# Reading a nanobody interface with a plasmid stabilization protein

The target, a plasmid stabilization protein from Methylococcaceae: MTKPVRVRPLADTEIDALADYIARDNPHAALRFLEATQQTFDRIREQPGIGSRRYAHLPMLSGLRFWPVEGFEKHLVFYLERENHIDVLRVLHSARNVPMILLNEE

The starting binder, a nanobody: QVQLQESGGGLVQAGGSLRLSCAGSGRIISTSTVAWFRQAPGKEREFVSSIGRRGRRTVYRDSVKGRFTIARDNAANAVYLQMNSLKPEDTAVYYCAAWIFSEGRKYWGQGTQVTVSS

Modelled complex:
Amino acid sequence: MTKPVRVRPLADTEIDALADYIARDNPHAALRFLEATQQTFDRIREQPGIGSRRYAHLPMLSGLRFWPVEGFEKHLVFYLERENHIDVLRVLHSARNVPMILLNEE
Amino acid sequence: QVQLQESGGGLVQAGGSLRLSCAGSGRIISTSTVAWFRQAPGKEREFVSSIGRRGRRTVYRDSVKGRFTIARDNAANAVYLQMNSLKPEDTAVYYCAAWIFSEGRKYWGQGTQVTVSS
Repeated sequence: MTKPVRVRPLADTEIDALADYIARDNPHAALRFLEATQQTFDRIREQPGIGSRRYAHLPMLSGLRFWPVEGFEKHLVFYLERENHIDVLRVLHSARNVPMILLNEE
Repeated sequence: QVQLQESGGGLVQAGGSLRLSCAGSGRIISTSTVAWFRQAPGKEREFVSSIGRRGRRTVYRDSVKGRFTIARDNAANAVYLQMNSLKPEDTAVYYCAAWIFSEGRKYWGQGTQVTVSS
């Protein structure tokens, strides 16, 4: 039985903002991004262990994994596997200073 | 648990208009990106239009641009599809879908029939 995905309010806001940014150039691509993001959540739900642990060594980020949005490979989904759910913390474009953003999490 | 319900379908003469509504439980519609799809008998379900949660990012299938308008009314917790200049080829079951990212899922309504007679 798979665990449910819970998306934190900040991550939900980030998905919407990323879609708005993509839509400036290509409104249809923004729709594809939303669909791909959902499919990525489904993949993580089925296989929580697929995500990279590149940042998990940092003190406040123990257990953190990330996986790219399919077809939007520079957009990364950051999550933790909790006891009863998958906790999606952030969705960020990889061109941003990801370590700084993650360590300043609020 | 999330429930989406379409309404506003019916029979209309070619050239006429209909307004479809998509409503959901709680405030889910007002906080989600919503899209309309349609499916005619024997055909694949096809995208019609979508709207972002703040009323931006409207997208239309080319064949409906200029005839259909998607809009949201957050006070009513609903999304509407205004369909003008209807043609027989617009005949289909129309479905709304919503990306409920807080639950990590996409949800579909049950559909509403639109029939355009010549």

Numbering runs sequentially along each chain and follows no antibody scheme. All structures and binding effects described here are computed rather than measured.

The target's site is mostly helical. One stretch displays acidic Asp12, Asp16 and Asp20, while another offers hydrophobic Leu31, Leu34 and Phe41 among Glu35, Gln38 and Arg45. A strand containing Val7 lies alongside. Each variant substitutes binder residues in the running best, initially the starting sequence.

## p.Arg54Leu + p.Arg56His

In the binder's CDR2 loop, Arg54 has no stable contact, while Arg56 forms a salt bridge with target Asp20. Under this variant, interaction with the target is predicted to be disfavoured. Leu54 makes no lasting contact and His56 only grazes Asp20. Losing positive charge near the aspartates is a plausible cause.

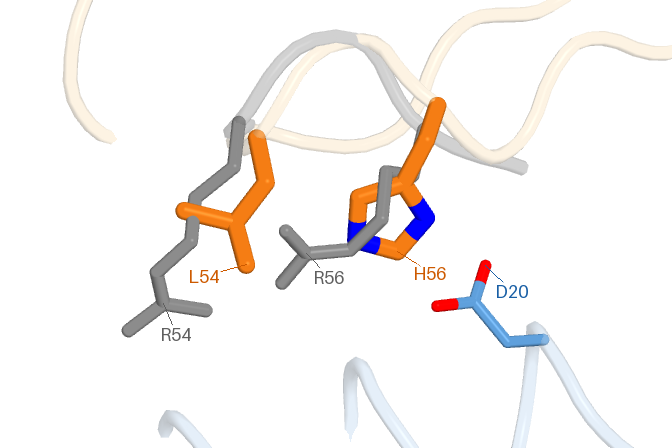
Close-up of p.Arg54Leu + p.Arg56His near target Asp20, with the old binder overlaid on the new pose (old side chains gray, new orange, target residues blue). In every panel, a dashed line is a polar contact in that particular model; a bond that most other predictions lack is treated as absent in the text.

## p.Arg53Asn + p.Arg54Leu

Arg53 of CDR2 bridges to target Asp12 and Asp16, and Arg54 again becomes leucine. This variant is predicted to associate much less readily than the running best. Asn53 keeps a backbone hydrogen bond with Asp16, and Leu54 brushes target Thr13 and Asp16. These neutral contacts probably cannot replace the salt bridges.

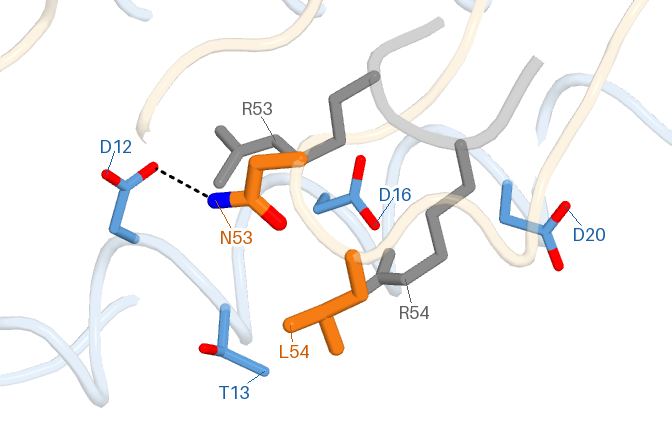
p.Arg53Asn + p.Arg54Leu beside target Asp12, Thr13, Asp16 and Asp20.

## p.Arg54Thr + p.Gly104Glu

Alongside the change at Arg54, this variant replaces CDR3 Gly104, whose backbone hydrogen-bonds to target Gln38 and Arg45. The binder is now expected to bind far less readily, and no reliable complex emerges. Glutamate might seem a natural partner for Arg45, but this close backbone approach may leave no room for a side chain.

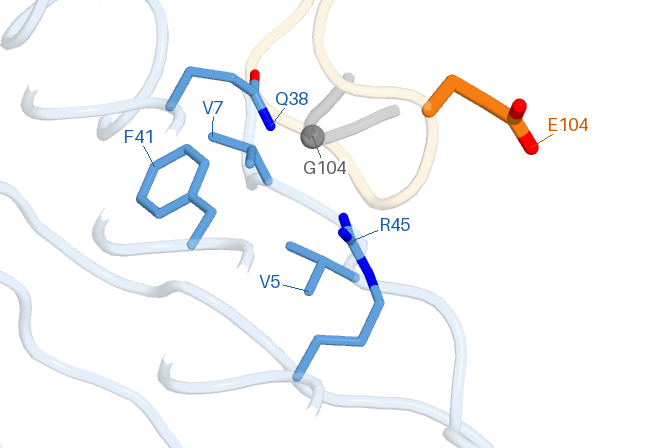
p.Gly104Glu overlaid on the earlier pose, near target Gln38, Phe41 and Arg45.

## p.Gly104Asp + p.Lys106Asn

Gly104 changes together with CDR3 Lys106, which pairs with target Glu35. Predicted engagement wanes sharply, leaving the binder's placement uncertain. Crowding at 104, loss of the charge pair, or both could be responsible.

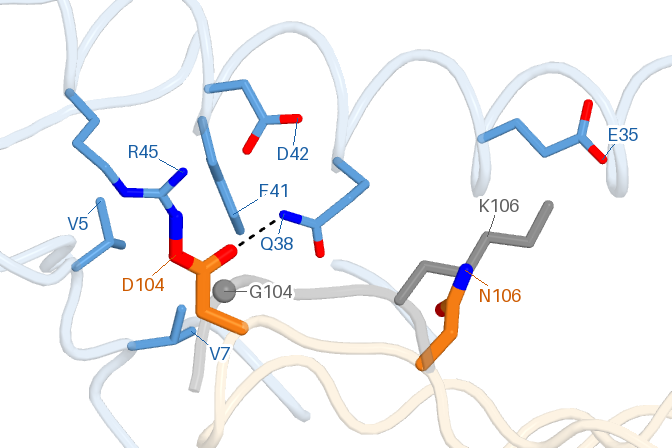
p.Gly104Asp + p.Lys106Asn near target Glu35, Gln38, Asp42 and Arg45.

## p.Arg53Ser + p.Arg57Leu

Arg53 pairs with target Asp12 and Asp16. Its CDR2 neighbour Arg57 pairs with Asp16 and Asp20 and lies across target Ala19 and Ala23. In the prediction, this binder badly underperforms the running best and finds no dependable pose. Neither replacement can form a salt bridge, which likely leaves the acidic stretch poorly matched.

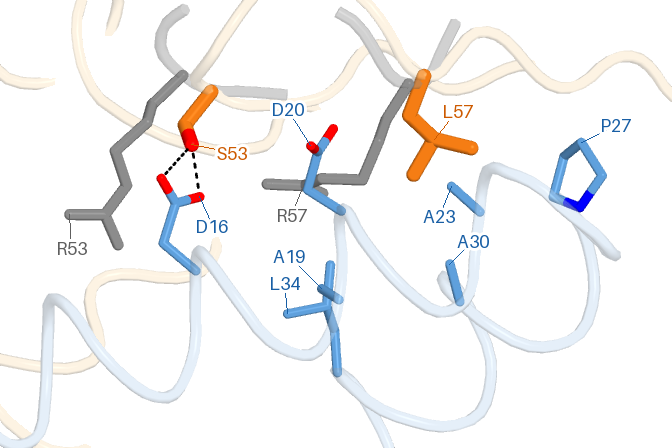
p.Arg53Ser + p.Arg57Leu beside target Asp16, Ala19, Asp20 and Ala23.

## p.Ser50Ala + p.Phe101Gly

Ser50 of CDR2 skims target Leu31, whereas CDR3 Phe101 nestles among target Ile15, Leu34, Thr37, Gln38 and Phe41. Given these substitutions, the model expects greatly diminished binding and cannot place the binder with confidence. Removing the ring probably empties a largely hydrophobic pocket.

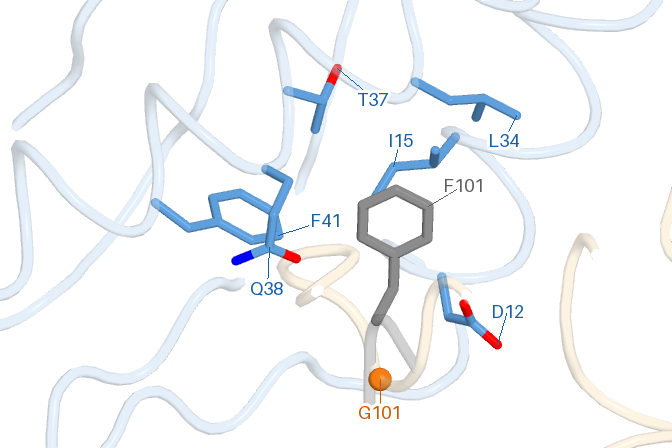
p.Phe101Gly overlaid on the earlier pose, among target Ile15, Leu34 and Phe41.

## p.Thr33Ile + p.Arg54Ser

Thr33 of CDR1 rests against target Leu34, and Arg54 has no fixed partner. Interaction is predicted to be strongly disfavoured, with no trustworthy pose. The original contacts do not explain so large a loss, though both substitutions reduce polarity or charge near the acidic stretch.

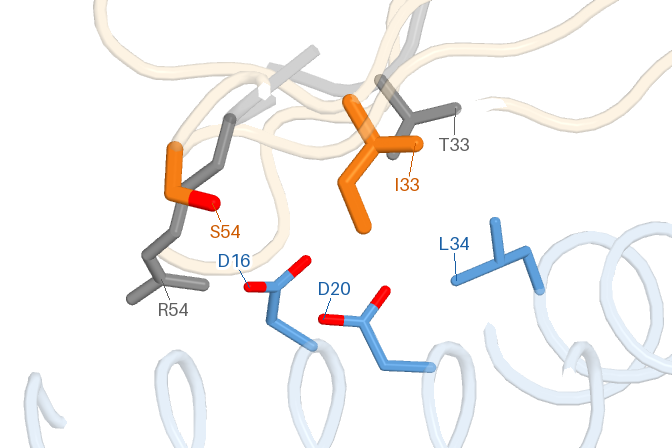
p.Thr33Ile + p.Arg54Ser near target Asp16, Asp20 and Leu34.

## p.Arg54Ser + p.Val59Lys

The same serine substitution accompanies a change at CDR2 Val59, which sits against target Pro27 and His28. Association is modelled as much less ready, and the arrangement is unresolved. Lysine may be ill suited to a contact made by a compact hydrophobic group, but Ser54 could also contribute.

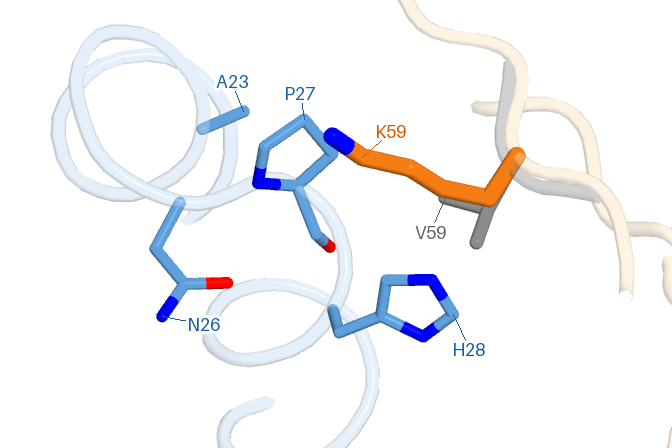
p.Val59Lys overlaid on the earlier pose, beside target Pro27 and His28.

## p.Trp99Leu + p.Phe101Leu

Trp99 of CDR3 covers target Leu31 and Leu34 and hydrogen-bonds to Glu35, while Phe101 fills its pocket. With both replaced, the binder is predicted to bind far less readily. Leu99 retains only Leu34 and Leu101 only Gln38. Backbone hydrogen bonds from binder Gly104 to target Arg45 and from binder Arg105 to target Gln38 also disappear. Hydrophobicity alone seems insufficient without the breadth of the rings.

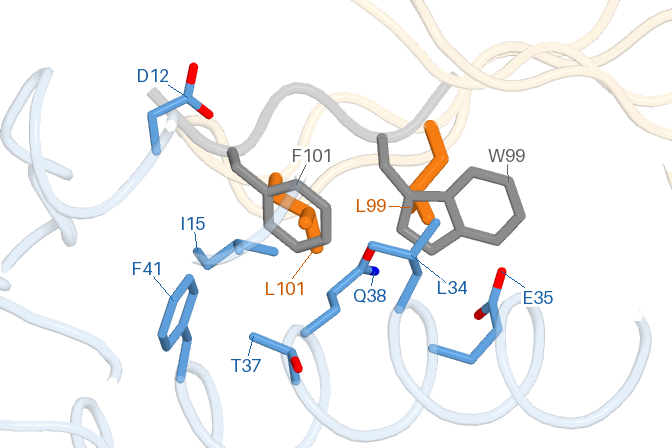
p.Trp99Leu + p.Phe101Leu near target Ile15, Leu34, Glu35 and Gln38.

## p.Ser50Pro + p.Phe101Arg

Ser50, lightly touching target Leu31, again changes with the pocket residue Phe101. Computed engagement falls steeply, and no convincing complex forms. Arginine would bring charge into a mostly nonpolar pocket, while proline may distort the binder's backbone.

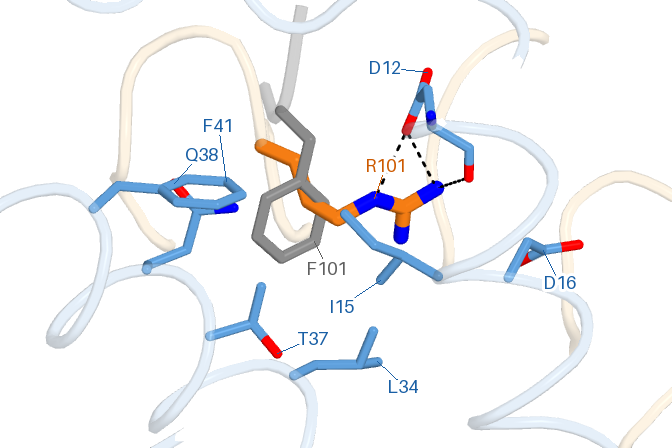
p.Phe101Arg among target Ile15, Leu34, Thr37 and Phe41.

## p.Arg53Asn + p.Phe101Gln

Arg53 contacts the target's aspartates, and Phe101 its pocket. This binder is predicted to fall far short of the running best, without a settled orientation. It gives up both a charge and a ring, so their shares of the loss cannot be separated.

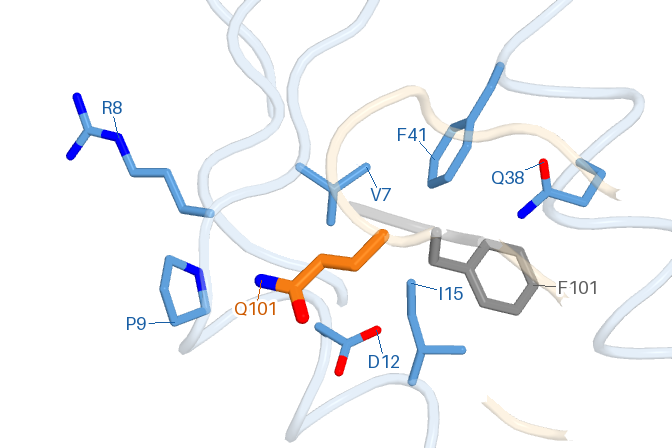
p.Phe101Gln near target Val7, Ile15, Gln38 and Phe41.

## p.Phe101Leu + p.Ser102Met

Next to Phe101 in its pocket, Ser102 makes a backbone-to-backbone hydrogen bond with target Val7. The model expects much weaker binding from this pair. Met102 preserves that bond and adds contacts with target Val7, Pro9 and Asp12, but Leu101 reaches only Ile15. The added contacts apparently cannot compensate for an underfilled pocket.

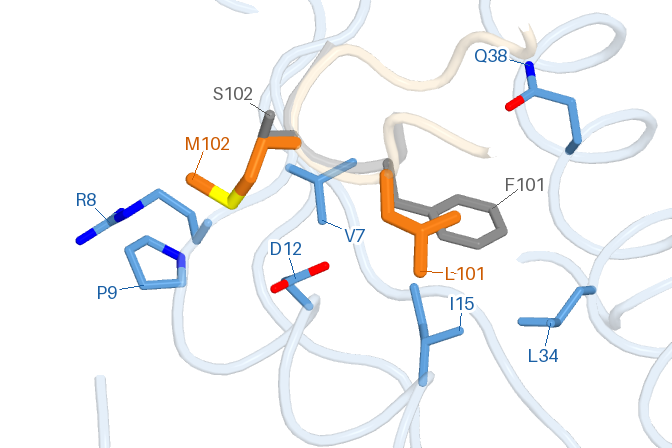
p.Phe101Leu + p.Ser102Met beside target Val7, Pro9, Asp12 and Ile15.

## p.Arg54Lys + p.Ile100Leu

Neither Arg54 nor CDR3 Ile100 contacts the target consistently. Under this variant, interaction is predicted to be favoured, and it becomes the running best. Lys54 grazes target Asp16, Leu100 still has no steady partner, and binder Lys106 gains contact with target Gln38. Unlike the earlier replacements at 54, lysine keeps the positive charge, but these small contact changes do not clearly explain the gain.

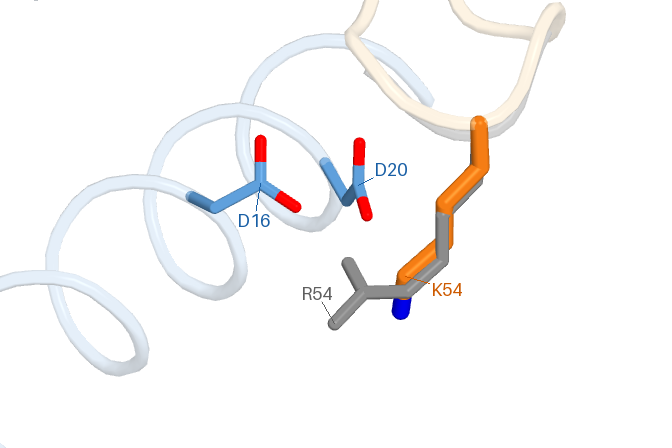
p.Arg54Lys near target Asp16 and Asp20.

## p.Thr33Val + p.Arg57Tyr

Thr33 touches target Leu34, and Arg57 bridges to target Asp16 and Asp20. The variant is predicted to associate less readily than the running best. Val33 keeps the Leu34 contact, while Tyr57 lies against target Asp20, Ala23 and Ala30. Binder Lys106 loses its contact with target Gln38. The ring covers surface but probably cannot make up for the missing salt bridges.

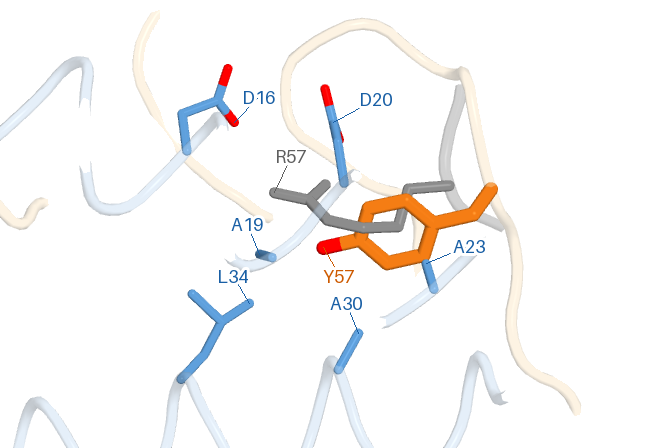
p.Arg57Tyr beside target Asp16, Asp20, Ala23 and Ala30.

## p.Thr33Asn + p.Val59Ile

Thr33 meets target Leu34, and Val59 meets target Pro27 and His28. The binder is now expected to bind more readily, so both substitutions are carried forward. Asn33 keeps Leu34 and adds a hydrogen bond to target Asp16, which the isoleucine and valine side chains tried there cannot offer. The longer Ile59 also reaches target Leu31. Either addition could account for the gain.

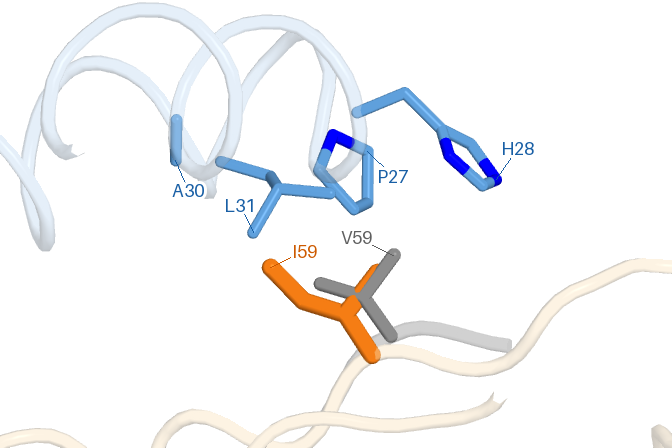
p.Val59Ile against target Pro27, His28 and Leu31.

## p.Arg57Ala + p.Gly104Phe

Arg57 holds target Asp16 and Asp20, now also hydrogen-bonding to the Asp16 backbone, while Gly104 bonds to target Gln38 and Arg45. Predicted engagement drops sharply, with no credible pose. Alanine forfeits the salt bridges, and phenylalanine, like the acids tried at 104, may not fit where glycine does.

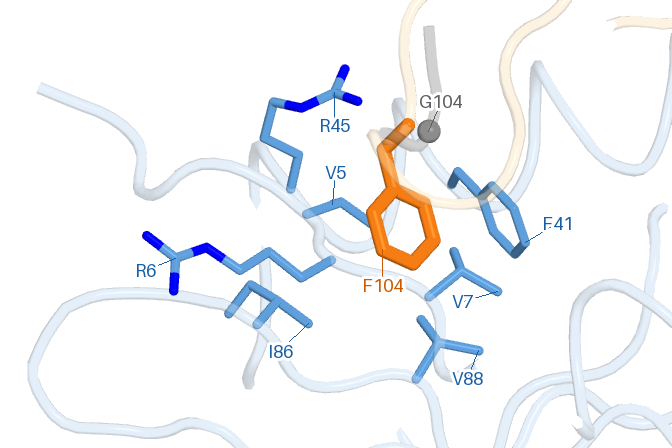
p.Gly104Phe overlaid on the earlier pose, near target Val5, Val7, Phe41 and Arg45.

## p.Ile59Glu + p.Trp99Ser

Ile59 contacts target Pro27, His28 and Leu31, and Trp99 spans target Leu31, Leu34, Glu35 and Gln38. This binder is predicted to perform far below the running best, and its position is undetermined. Both substitutions probably strip hydrophobic cover from around Leu31.

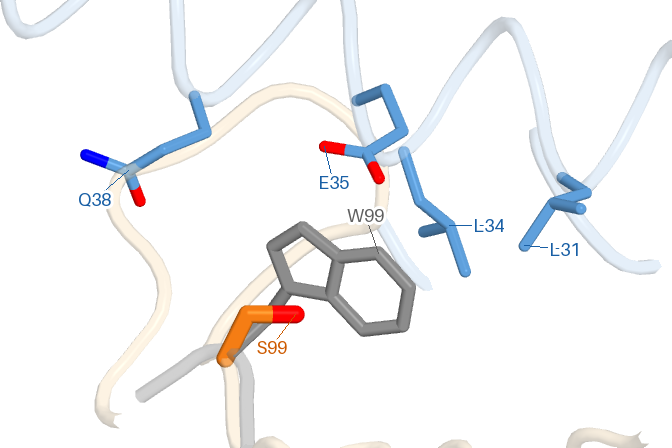
p.Trp99Ser overlaid on the earlier pose, beside target Leu31, Leu34, Glu35 and Gln38.

## p.Thr31Arg + p.Arg53Lys

Thr31 of CDR1 has no persistent contact, while Arg53 pairs with target Asp12 and Asp16. Given these substitutions, the model expects improved binding, and both are kept. Lys53 preserves both salt bridges, which asparagine and serine cannot form. Arg31 finds no steady partner. Its added charge may complement the acidic surface at a distance, but the contacts do not establish the cause.

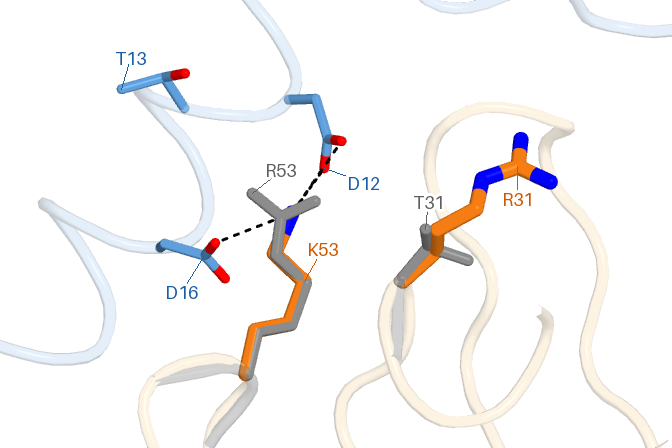
p.Thr31Arg + p.Arg53Lys near target Asp12, Thr13 and Asp16.

## The final design

The overall best design: QVQLQESGGGLVQAGGSLRLSCAGSGRIISRSNVAWFRQAPGKEREFVSSIGKKGRRTIYRDSVKGRFTIARDNAANAVYLQMNSLKPEDTAVYYCAAWLFSEGRKYWGQGTQVTVSS

It carries p.Thr31Arg + p.Thr33Asn + p.Arg53Lys + p.Arg54Lys + p.Val59Ile + p.Ile100Leu. Its interface is confidently modelled, and it is predicted to bind far better than the starting nanobody.

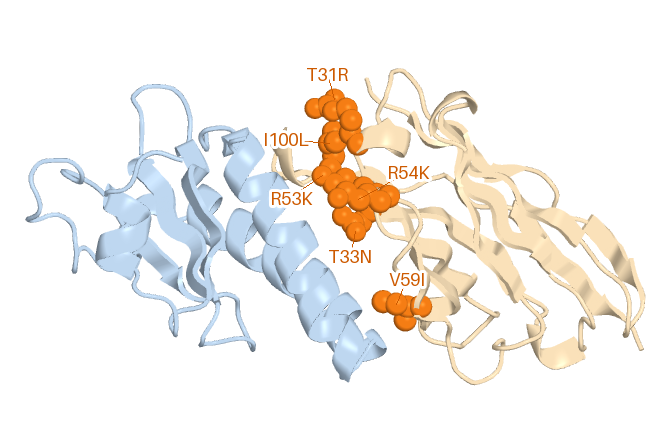
The whole final complex, with the target pale blue, the binder pale orange and the substituted side chains as orange spheres.

## What this target wants from a binder

Because substitutions came in pairs, preferences at single positions are inferences. The predictions favour positive side chains facing target Asp12, Asp16 and Asp20: lysine or arginine at binder position 53, arginine at 57, and charge retained at 54 and 56. Asn33 suits the boundary between target Asp16 and Leu34, contacting both.

On the hydrophobic side, they favour large aromatics, with binder Phe101 in the pocket between target Ile15, Leu34 and Phe41, and Trp99 over target Leu31. Framework Phe47 and an aliphatic residue at 59 cover the target's Pro27 to Leu31 region. The backbone of binder Ser102 should stay paired with target Val7, and Gly104 close to target Gln38 and Arg45.

The predictions argue against neutralizing the CDR2 charges, replacing either CDR3 ring with a smaller or polar group, putting a charge at 59, or adding a side chain at 104.